Changing a nanobody's interface with a Nitrospira carrier domain

The starting design is a 112-residue nanobody, modelled against a carrier domain-containing protein from Nitrospira sp. It sits on a helical stretch of the target and the loop that follows.

Target sequence: MVNNAIEERVREIILERVPKSRKEGLGSTDQLLSGGLLDSLGILDVVTILEQTFDLTVDDEELVPENFESIESISAFIHKKRGAAESGPSKDV

Starting nanobody: EVQLVESGGGLVQAGGSLRLSCVASGISPRLRYAAWYRQPPGNERDWVATILLRETEYADSVKGRFTVSRDNAKNTLYLQMNSLEPEDTATYYCWDGLRKIWGQGTLVTVSS

The two are predicted to dock like this:
């Protein structure tokens, strides 16, 4: 509920990048890398779009499966990064 | 959007060295998948080297002489070019493989 907008935006970004045949069955916990939905370059492309969309920076050390293996994982990661970053001037994404 | 600006080109004698820089600027300009290309006068643009996160690959013609590296804090891609030959004369371009954008190039001229 708190992250519905984040998850919806993440879902949109992911759906643009997975095979058409896999779009209609894609659940929030489906495994993006190990499930063959995206390759390593696809994940990096998603990371670039997420950084731009949510105005955040992903460190190379954060590029691990636990953060990017599913729509749910990505959404939780973004929520955590935005919570840590919200002490300064407001940013709309 | 991100912009790429190359620098460090110039005239150098054969056997010499140059270090090229490509500075990325803009929103989230981190270069995770990037490459150097070169275009000799009157020829097509040729691949030189690629960096994907920490992995590097090189064209056979430059292997052992050129080194690509990246400084994430400065959003800068480097190409260290050693043992330069006249055949290395070209305009060198930085390429961002995720955003599919090019810099404007920096000219390297290697004299005999």
């Amino acid at each position: 509920m708190v992250n519905n907008a984040i998850e919806e935006r993440v879902r949109e970004i992911i759906l643009e990048r997975v095979p058409k045949s896999r779009k209609e069955g894609l659940g929030s916990t489906d495994q993006l890398l190990s499930g063959g939905l995206l390759d390593s370059l696809g994940i990096l492309d998603v990371v670039t779009i997420l950084e731009q969309t949510f105005d955040l920076t992903v460190d190379d050390e954060e590029l691990v499966p636990e953060n990017f293996e599913s729509i749910e994982s990505i959404s939780a990661f973004i929520h955590k990064k935005r919570g840590a970053a919200e002490s300064g001037p407001s940013k709309d994404v | 959007e991100v912009q790429l600006v190359e620098s460090g080109g110039g005239l150098v004698q054969a056997g010499g060295s140059l270090r090229l820089s490509c500075v990325a600027s803009g929103i989230s300009p981190r270069l995770r998948y990037a490459a150097w290309y070169r275009q000799p006068p009157g020829n097509e643009r040729d691949w030189v080297a690629t960096i994907l996160l920490r992995e590097t690959e090189y064209a056979d013609s430059v292997k052992g002489r050129f080194t690509v590296s990246r400084d994430n804090a400065k959003n800068t891609l480097y190409l260290q070019m050693n043992s330069l030959e006249p055949e290395d004369t070209a305009t060198y371009y930085c390429w961002d493989g995720l955003r599919k954008i090019w810099g404007q190039g920096t000219l390297v001229t290697v004299s005999s």

Nothing here is measured in a lab: the structures and the verdict on each change all come from computer prediction. Numbering runs sequentially along each chain, not by an antibody scheme.

In CDR1, the binder's Arg32 forms salt bridges with the target's Glu51 and Asp60 and hydrogen bonds to the backbone of Val58. The same Asp60 also meets the binder's Arg30 and framework residues Arg70 and Asn72. Nearby, the binder's Tyr33, Leu52, Leu53 and Leu98 cover a hydrophobic patch made of the target's Leu41, Leu44 and Leu63, while Ser28 rests against the target's Gln52. Each round mutates the incumbent, the best design so far. Mutated residues are always the binder's, and the partners they touch are the target's.

Round 1 puts asparagine in place of Ser28, next to Gln52, and alanine in place of Leu53, which lies against Leu44 and Leu63. The variant ranks lower, and the model cannot place it with confidence. Alanine removes most of a hydrophobic side chain, a plausible cost, though either mutation could be responsible.

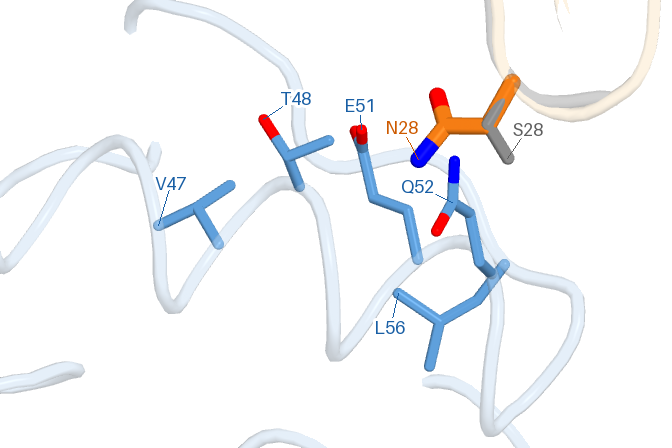
Asparagine in place of Ser28, laid onto the earlier pose near Glu51, Gln52 and Leu56, with the old side chain gray, the new one orange and target residues blue. Throughout, dashed lines are the polar contacts of just the one model drawn; a bond that most other predictions lack is treated as absent in the text.

Round 2 tries isoleucine in place of Ser28, beside Gln52, with tyrosine in place of Arg32, the partner of Glu51, Asp60 and the Val58 backbone. The modelled interface deteriorates, leaving no reliable pose. Tyrosine cannot form salt bridges, which makes the missing arginine the likelier culprit.

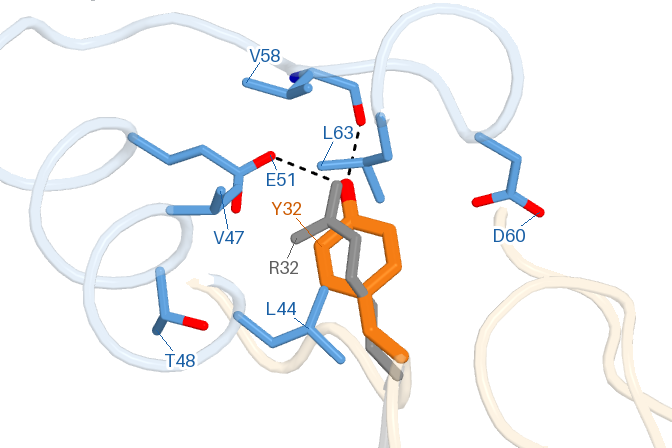
Tyrosine in place of Arg32, with the target's Glu51, Val58 and Asp60.

Round 3 has tyrosine in place of Ser28, again at Gln52, and phenylalanine in place of Leu98, the CDR3 residue resting on Leu44. This pair ranks lower, and its position on the target is uncertain. Both side chains grow, so crowding is possible, but there are no dependable contacts to check.

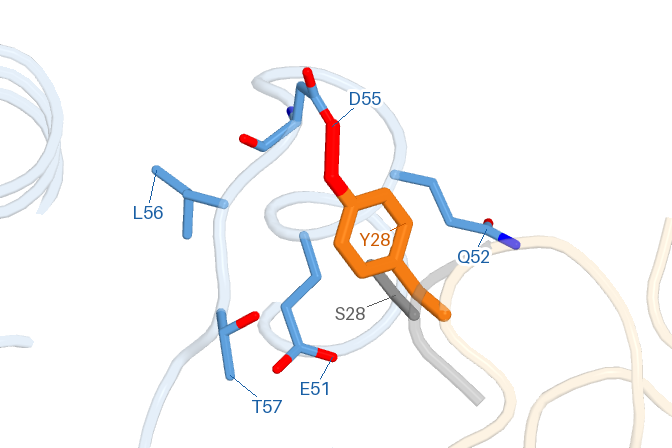
Tyrosine in place of Ser28, near the target's Glu51, Gln52 and Asp55.

In round 4, histidine in place of Arg30 alters a salt-bridge partner of Asp60, and threonine in place of Leu53 alters the residue covering Leu44 and Leu63. The result ranks below the incumbent, with no settled docking. Histidine is shorter than arginine and mostly neutral, and threonine is smaller and more polar than leucine, so both contacts may suffer.

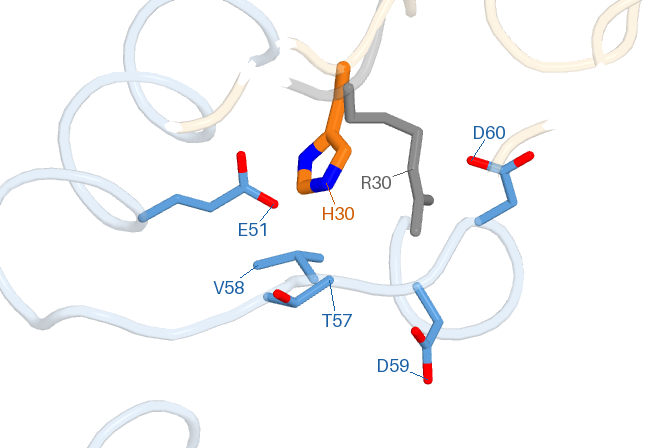
Histidine in place of Arg30, near the target's Val58, Asp59 and Asp60.

Round 5 brings tyrosine in place of Arg30, histidine in place of Arg32 and threonine in place of Arg99. The first two arginines engage Asp60, with Arg32 also reaching Glu51 and Val58, while Arg99 only grazes Thr48. The modelled interface deteriorates and no trustworthy pose emerges. Stripping this much positive charge probably leaves the acidic surface poorly matched.

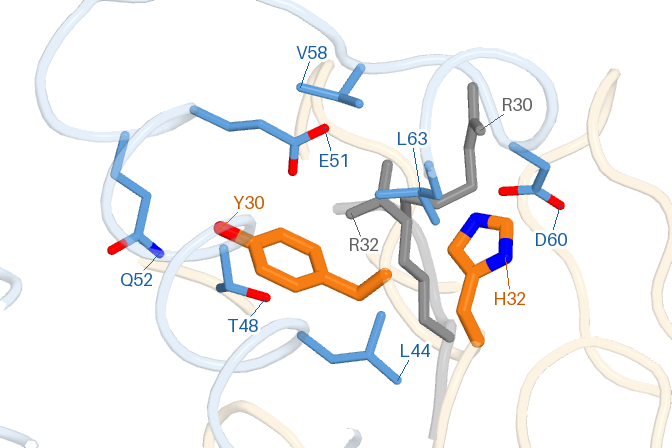
Histidine in place of Arg32 and tyrosine in place of Arg30, laid onto the earlier pose near Glu51, Val58 and Asp60.

Round 6 uses histidine in place of Ile27 and methionine in place of Arg99, residues that just brush Gln52 and Thr48, respectively. The ranking is essentially unchanged, and the starting design stays. His27 finds no lasting partner, Met99 lightly touches Thr48 and Gln52, and the binder's Arg30 gains a salt bridge with Glu51. Apparently neither original side chain contributes much.

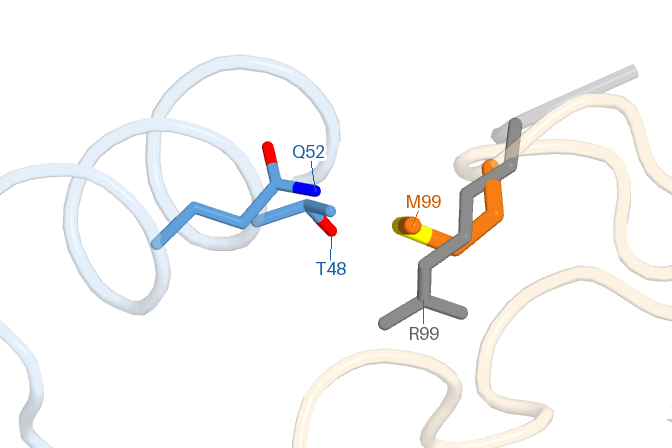
Methionine in place of Arg99, beside the target's Thr48 and Gln52.

Round 7 combines tyrosine in place of Ser28, at Gln52, with lysine in place of Tyr33, which leans on Leu41. It ranks lower and has no convincing pose. A charged amine is a poor neighbour for leucine, although Tyr28 also appeared in round 3 and may share the blame.

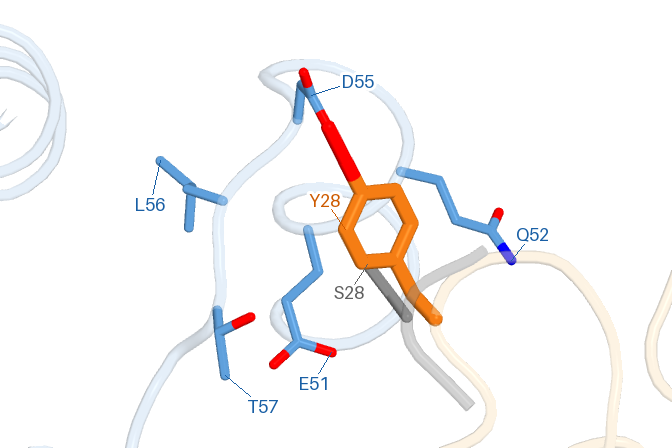
Tyrosine in place of Ser28, with the target's Gln52, Asp55 and Thr57.

Round 8 introduces phenylalanine in place of Ser28, phenylalanine in place of Leu52 and lysine in place of Glu57. Ser28 touches Gln52, Leu52 touches Leu41, and Glu57 has no consistent partner. The modelled interface deteriorates. With the docking unresolved, contacts cannot explain why, though a large ring at position 28 is again involved.

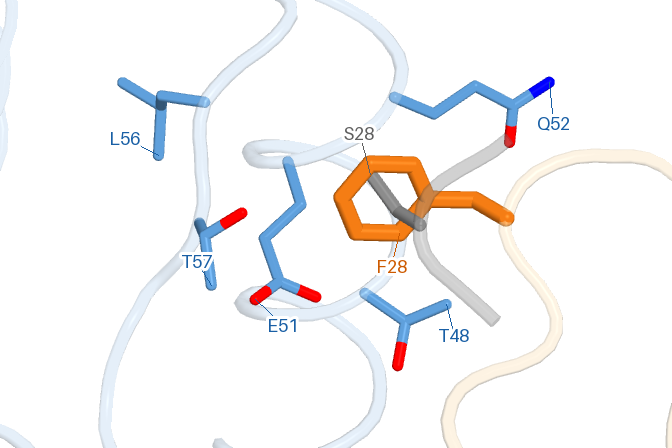
Phenylalanine in place of Ser28, near the target's Glu51, Gln52 and Leu56.

Round 9 pairs lysine in place of Ser28, whose contact is Gln52, with valine in place of Leu98, whose contact is Leu44. The modelled interface improves, and this becomes the incumbent. Lys28 lies along Glu51, Gln52 and Asp55 and hydrogen bonds to Thr57 and the Leu56 backbone. Val98 keeps Leu44 and adds Asp45. Elsewhere, the binder's Leu53 loses Leu44 and its Asn72 loses Asp60. A long hydrogen-bond donor probably suits the acidic end of the helix, but the two mutations cannot be credited separately.

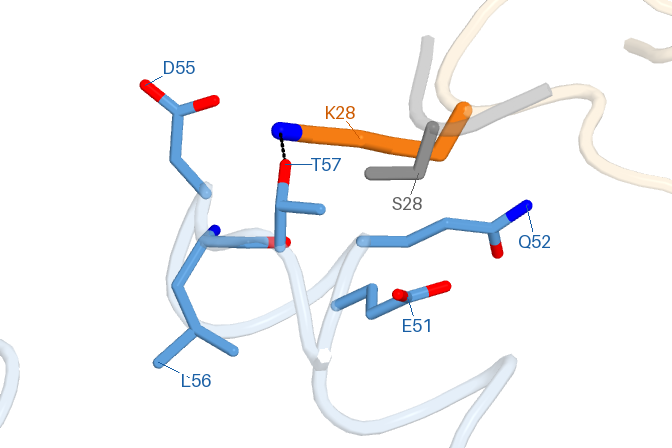
Lysine in place of Ser28, among the target's Glu51, Gln52, Asp55, Leu56 and Thr57.

Round 10 places phenylalanine in place of Lys28, which spans those residues from Glu51 to Thr57, and leucine in place of Arg32, still paired with Glu51, Asp60 and Val58. The variant ranks far lower and cannot be docked confidently. Neither new side chain offers charge or a hydrogen bond, a likely mismatch for such polar surroundings.

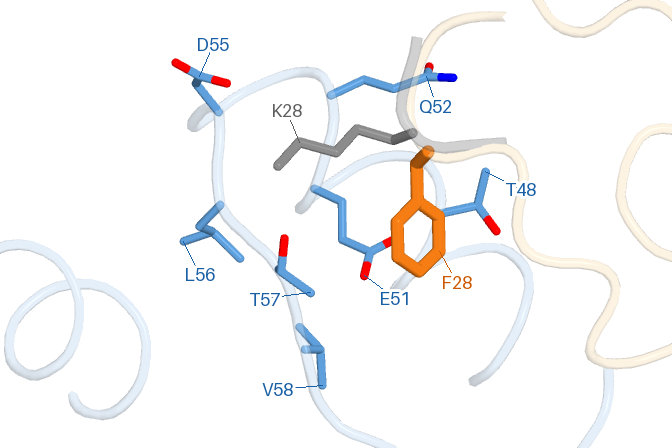
Phenylalanine in place of Lys28, laid onto the earlier pose near Glu51, Asp55, Leu56 and Thr57.

Round 11 tests tyrosine in place of Ile27, which skims Gln52, and histidine in place of Lys28, the donor to Leu56 and Thr57. It ranks higher and takes over as incumbent. Tyr27 rests on Gln52, makes a backbone hydrogen bond to it, and hydrogen bonds to Asp55. His28 nestles against Glu51, Gln52, Asp55 and Leu56, with hydrogen bonds to Asp55 and the backbones of Glu51 and Leu56. The binder's Asn72 regains Asp60. Together the rings seem to fit the helix end more closely, and a full positive charge at 28 appears unnecessary.

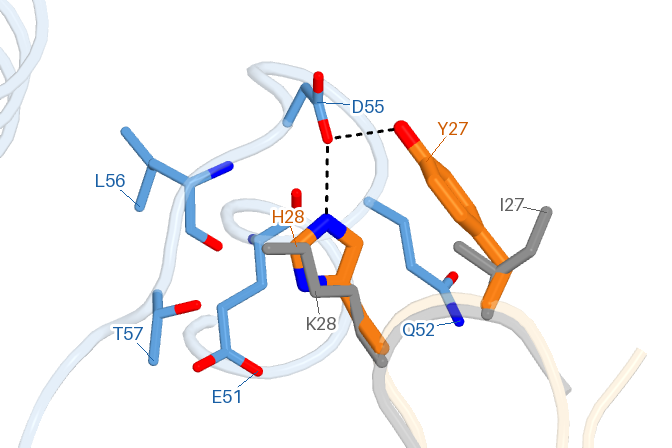
Histidine in place of Lys28 and tyrosine in place of Ile27, beside the target's Glu51, Gln52, Asp55 and Leu56.

Round 12 sets phenylalanine in place of Tyr27, glutamine in place of Arg54 and tyrosine in place of Gly97. Tyr27 engages Gln52 and Asp55, Arg54 has a salt bridge with Glu61, and Gly97 is marginally in touch with Leu41. The modelled interface improves, and all three mutations are kept. Phe27 retains its Gln52 contacts and lies against Asp55 without the hydrogen bond. Gln54 merely brushes Asp60, Tyr97 still only grazes Leu41, and the binder's Leu53 picks up packing with Leu63 again. These contacts do not readily explain the gain, but the hydroxyl and the Glu61 salt bridge both look dispensable.

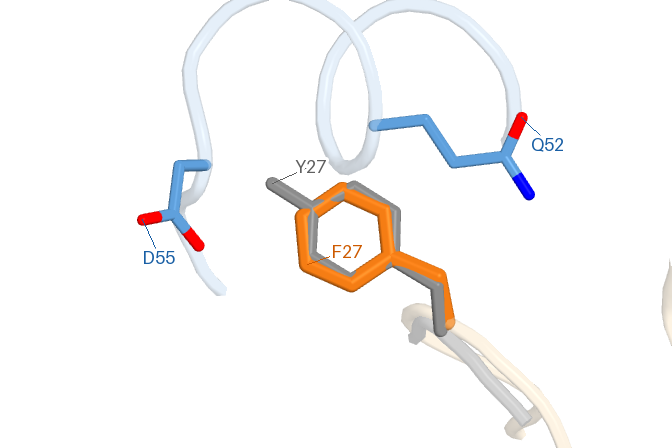
Phenylalanine in place of Tyr27, beside the target's Gln52 and Asp55.

Round 13 works on CDR2, with isoleucine in place of Leu52, now in glancing contact with Leu44, and tyrosine in place of Leu53, which sits on Leu63. The modelled interface deteriorates sharply. Yet Ile52 still skims Leu44, and Tyr53 reaches both Leu44 and Leu63. The contacts do not account for the drop, though extra bulk or altered branching might strain the fit.

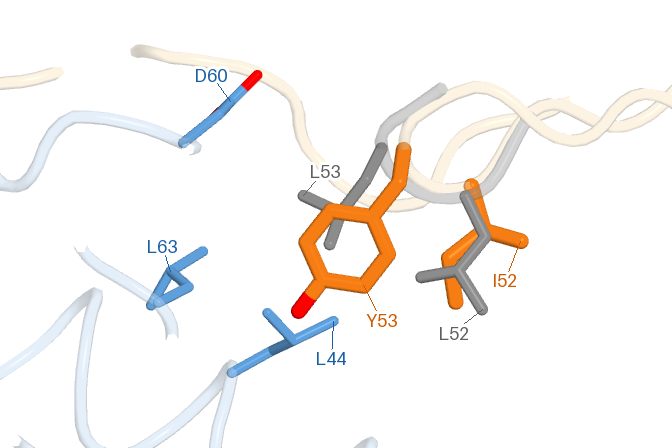
Tyrosine in place of Leu53 and isoleucine in place of Leu52, near the target's Leu44, Asp60 and Leu63.

Round 14 has histidine in place of Phe27, tyrosine in place of His28 and threonine in place of Val98. Phe27 covers Gln52 and Asp55, His28 hydrogen bonds to Asp55 and the Glu51 backbone, and Val98 meets Leu44 and Asp45. The design ranks far lower, with no dependable pose. Tyrosine probably cannot reproduce histidine's hydrogen-bond geometry, and threonine brings a hydroxyl toward a leucine, but the effects are inseparable.

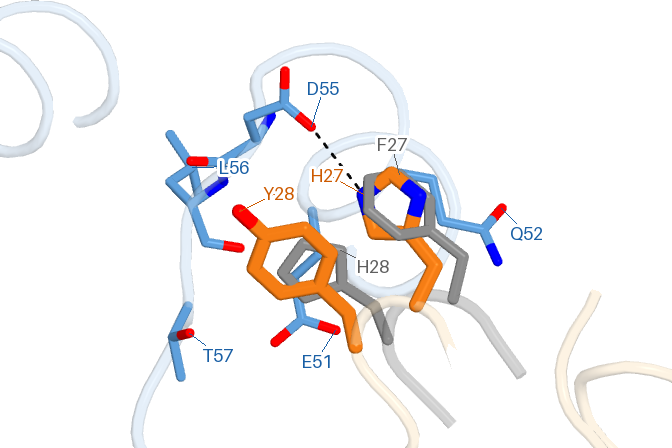
Tyrosine in place of His28 and histidine in place of Phe27, near the target's Glu51, Gln52 and Asp55.

Round 15 takes serine in place of Arg30, which now holds both Asp60 and the Val58 backbone, and phenylalanine in place of Leu53, on Leu63. The modelled interface deteriorates substantially. Ser30 makes only a faint contact with Glu51, while Phe53 spreads over Leu44, Asp60 and Leu63 and the binder's Arg32 gains Leu63. The added packing may fail to repay the lost salt bridge, or, as round 13 hints, a ring at 53 may itself be costly.

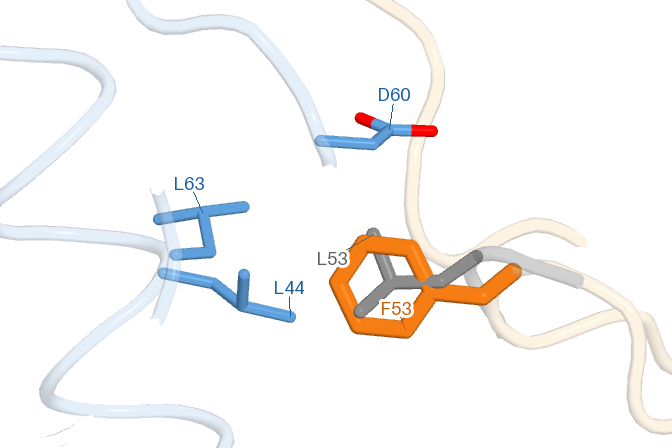
Phenylalanine in place of Leu53, with the target's Leu44, Asp60 and Leu63.

Round 16 puts glutamine in place of His28, the partner of Glu51, Gln52, Asp55 and Leu56, and lysine in place of Arg32, which links Glu51, Asp60 and Val58. Conservative as these look, the variant ranks far lower and its placement is unreliable. Lysine keeps the charge but lacks the broad guanidinium group that can serve several acceptors at once. That may be decisive, although Gln28 could also contribute.

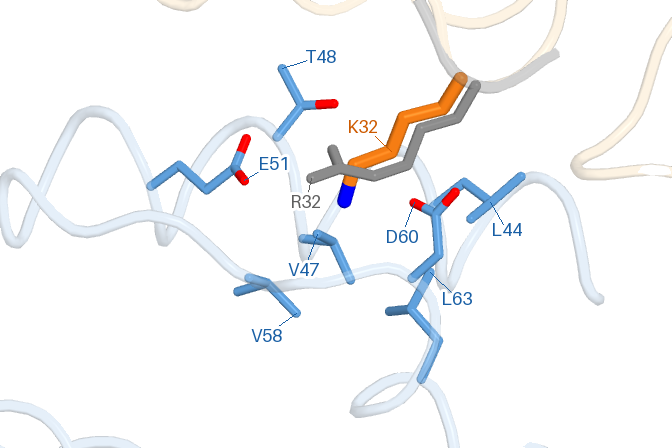
Lysine in place of Arg32, laid onto the earlier pose near Glu51, Val58 and Asp60.

The best design overall comes from round 12 and differs from the start by Phe27, His28, Gln54, Tyr97 and Val98. It ranks far higher than the starting nanobody, with moderate confidence in its predicted interface.

Final sequence: EVQLVESGGGLVQAGGSLRLSCVASGFHPRLRYAAWYRQPPGNERDWVATILLQETEYADSVKGRFTVSRDNAKNTLYLQMNSLEPEDTATYYCWDYVRKIWGQGTLVTVSS

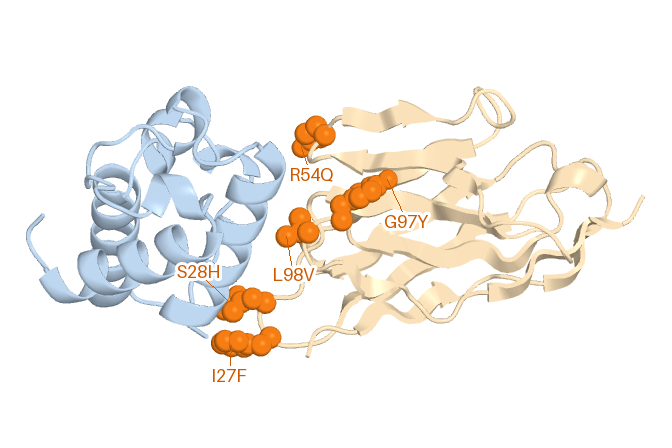
The whole final complex, with the target pale blue, the binder pale orange and the side chains that differ from the start as orange spheres.

For this target, the predictions favor arginines at binder positions 30 and 32, facing the target's Glu51, Asp60 and Val58 backbone, with the binder's Arg70 and Asn72 also meeting Asp60. At the helix end around the target's Gln52 and Asp55, they favor phenylalanine or tyrosine at 27 and a nitrogen donor at 28, histidine in the best design and lysine before it. Over the target's leucine patch, they favor keeping Tyr33 and Leu53, with a compact valine at 98.

The changes to avoid, by the same predictions, are replacing either CDR1 arginine, putting tyrosine or phenylalanine at 28, shrinking or enlarging Leu53, and bringing polar side chains to the leucine patch. Since mutations always come in combination here, these preferences are inferred from patterns across rounds and are not isolated effects.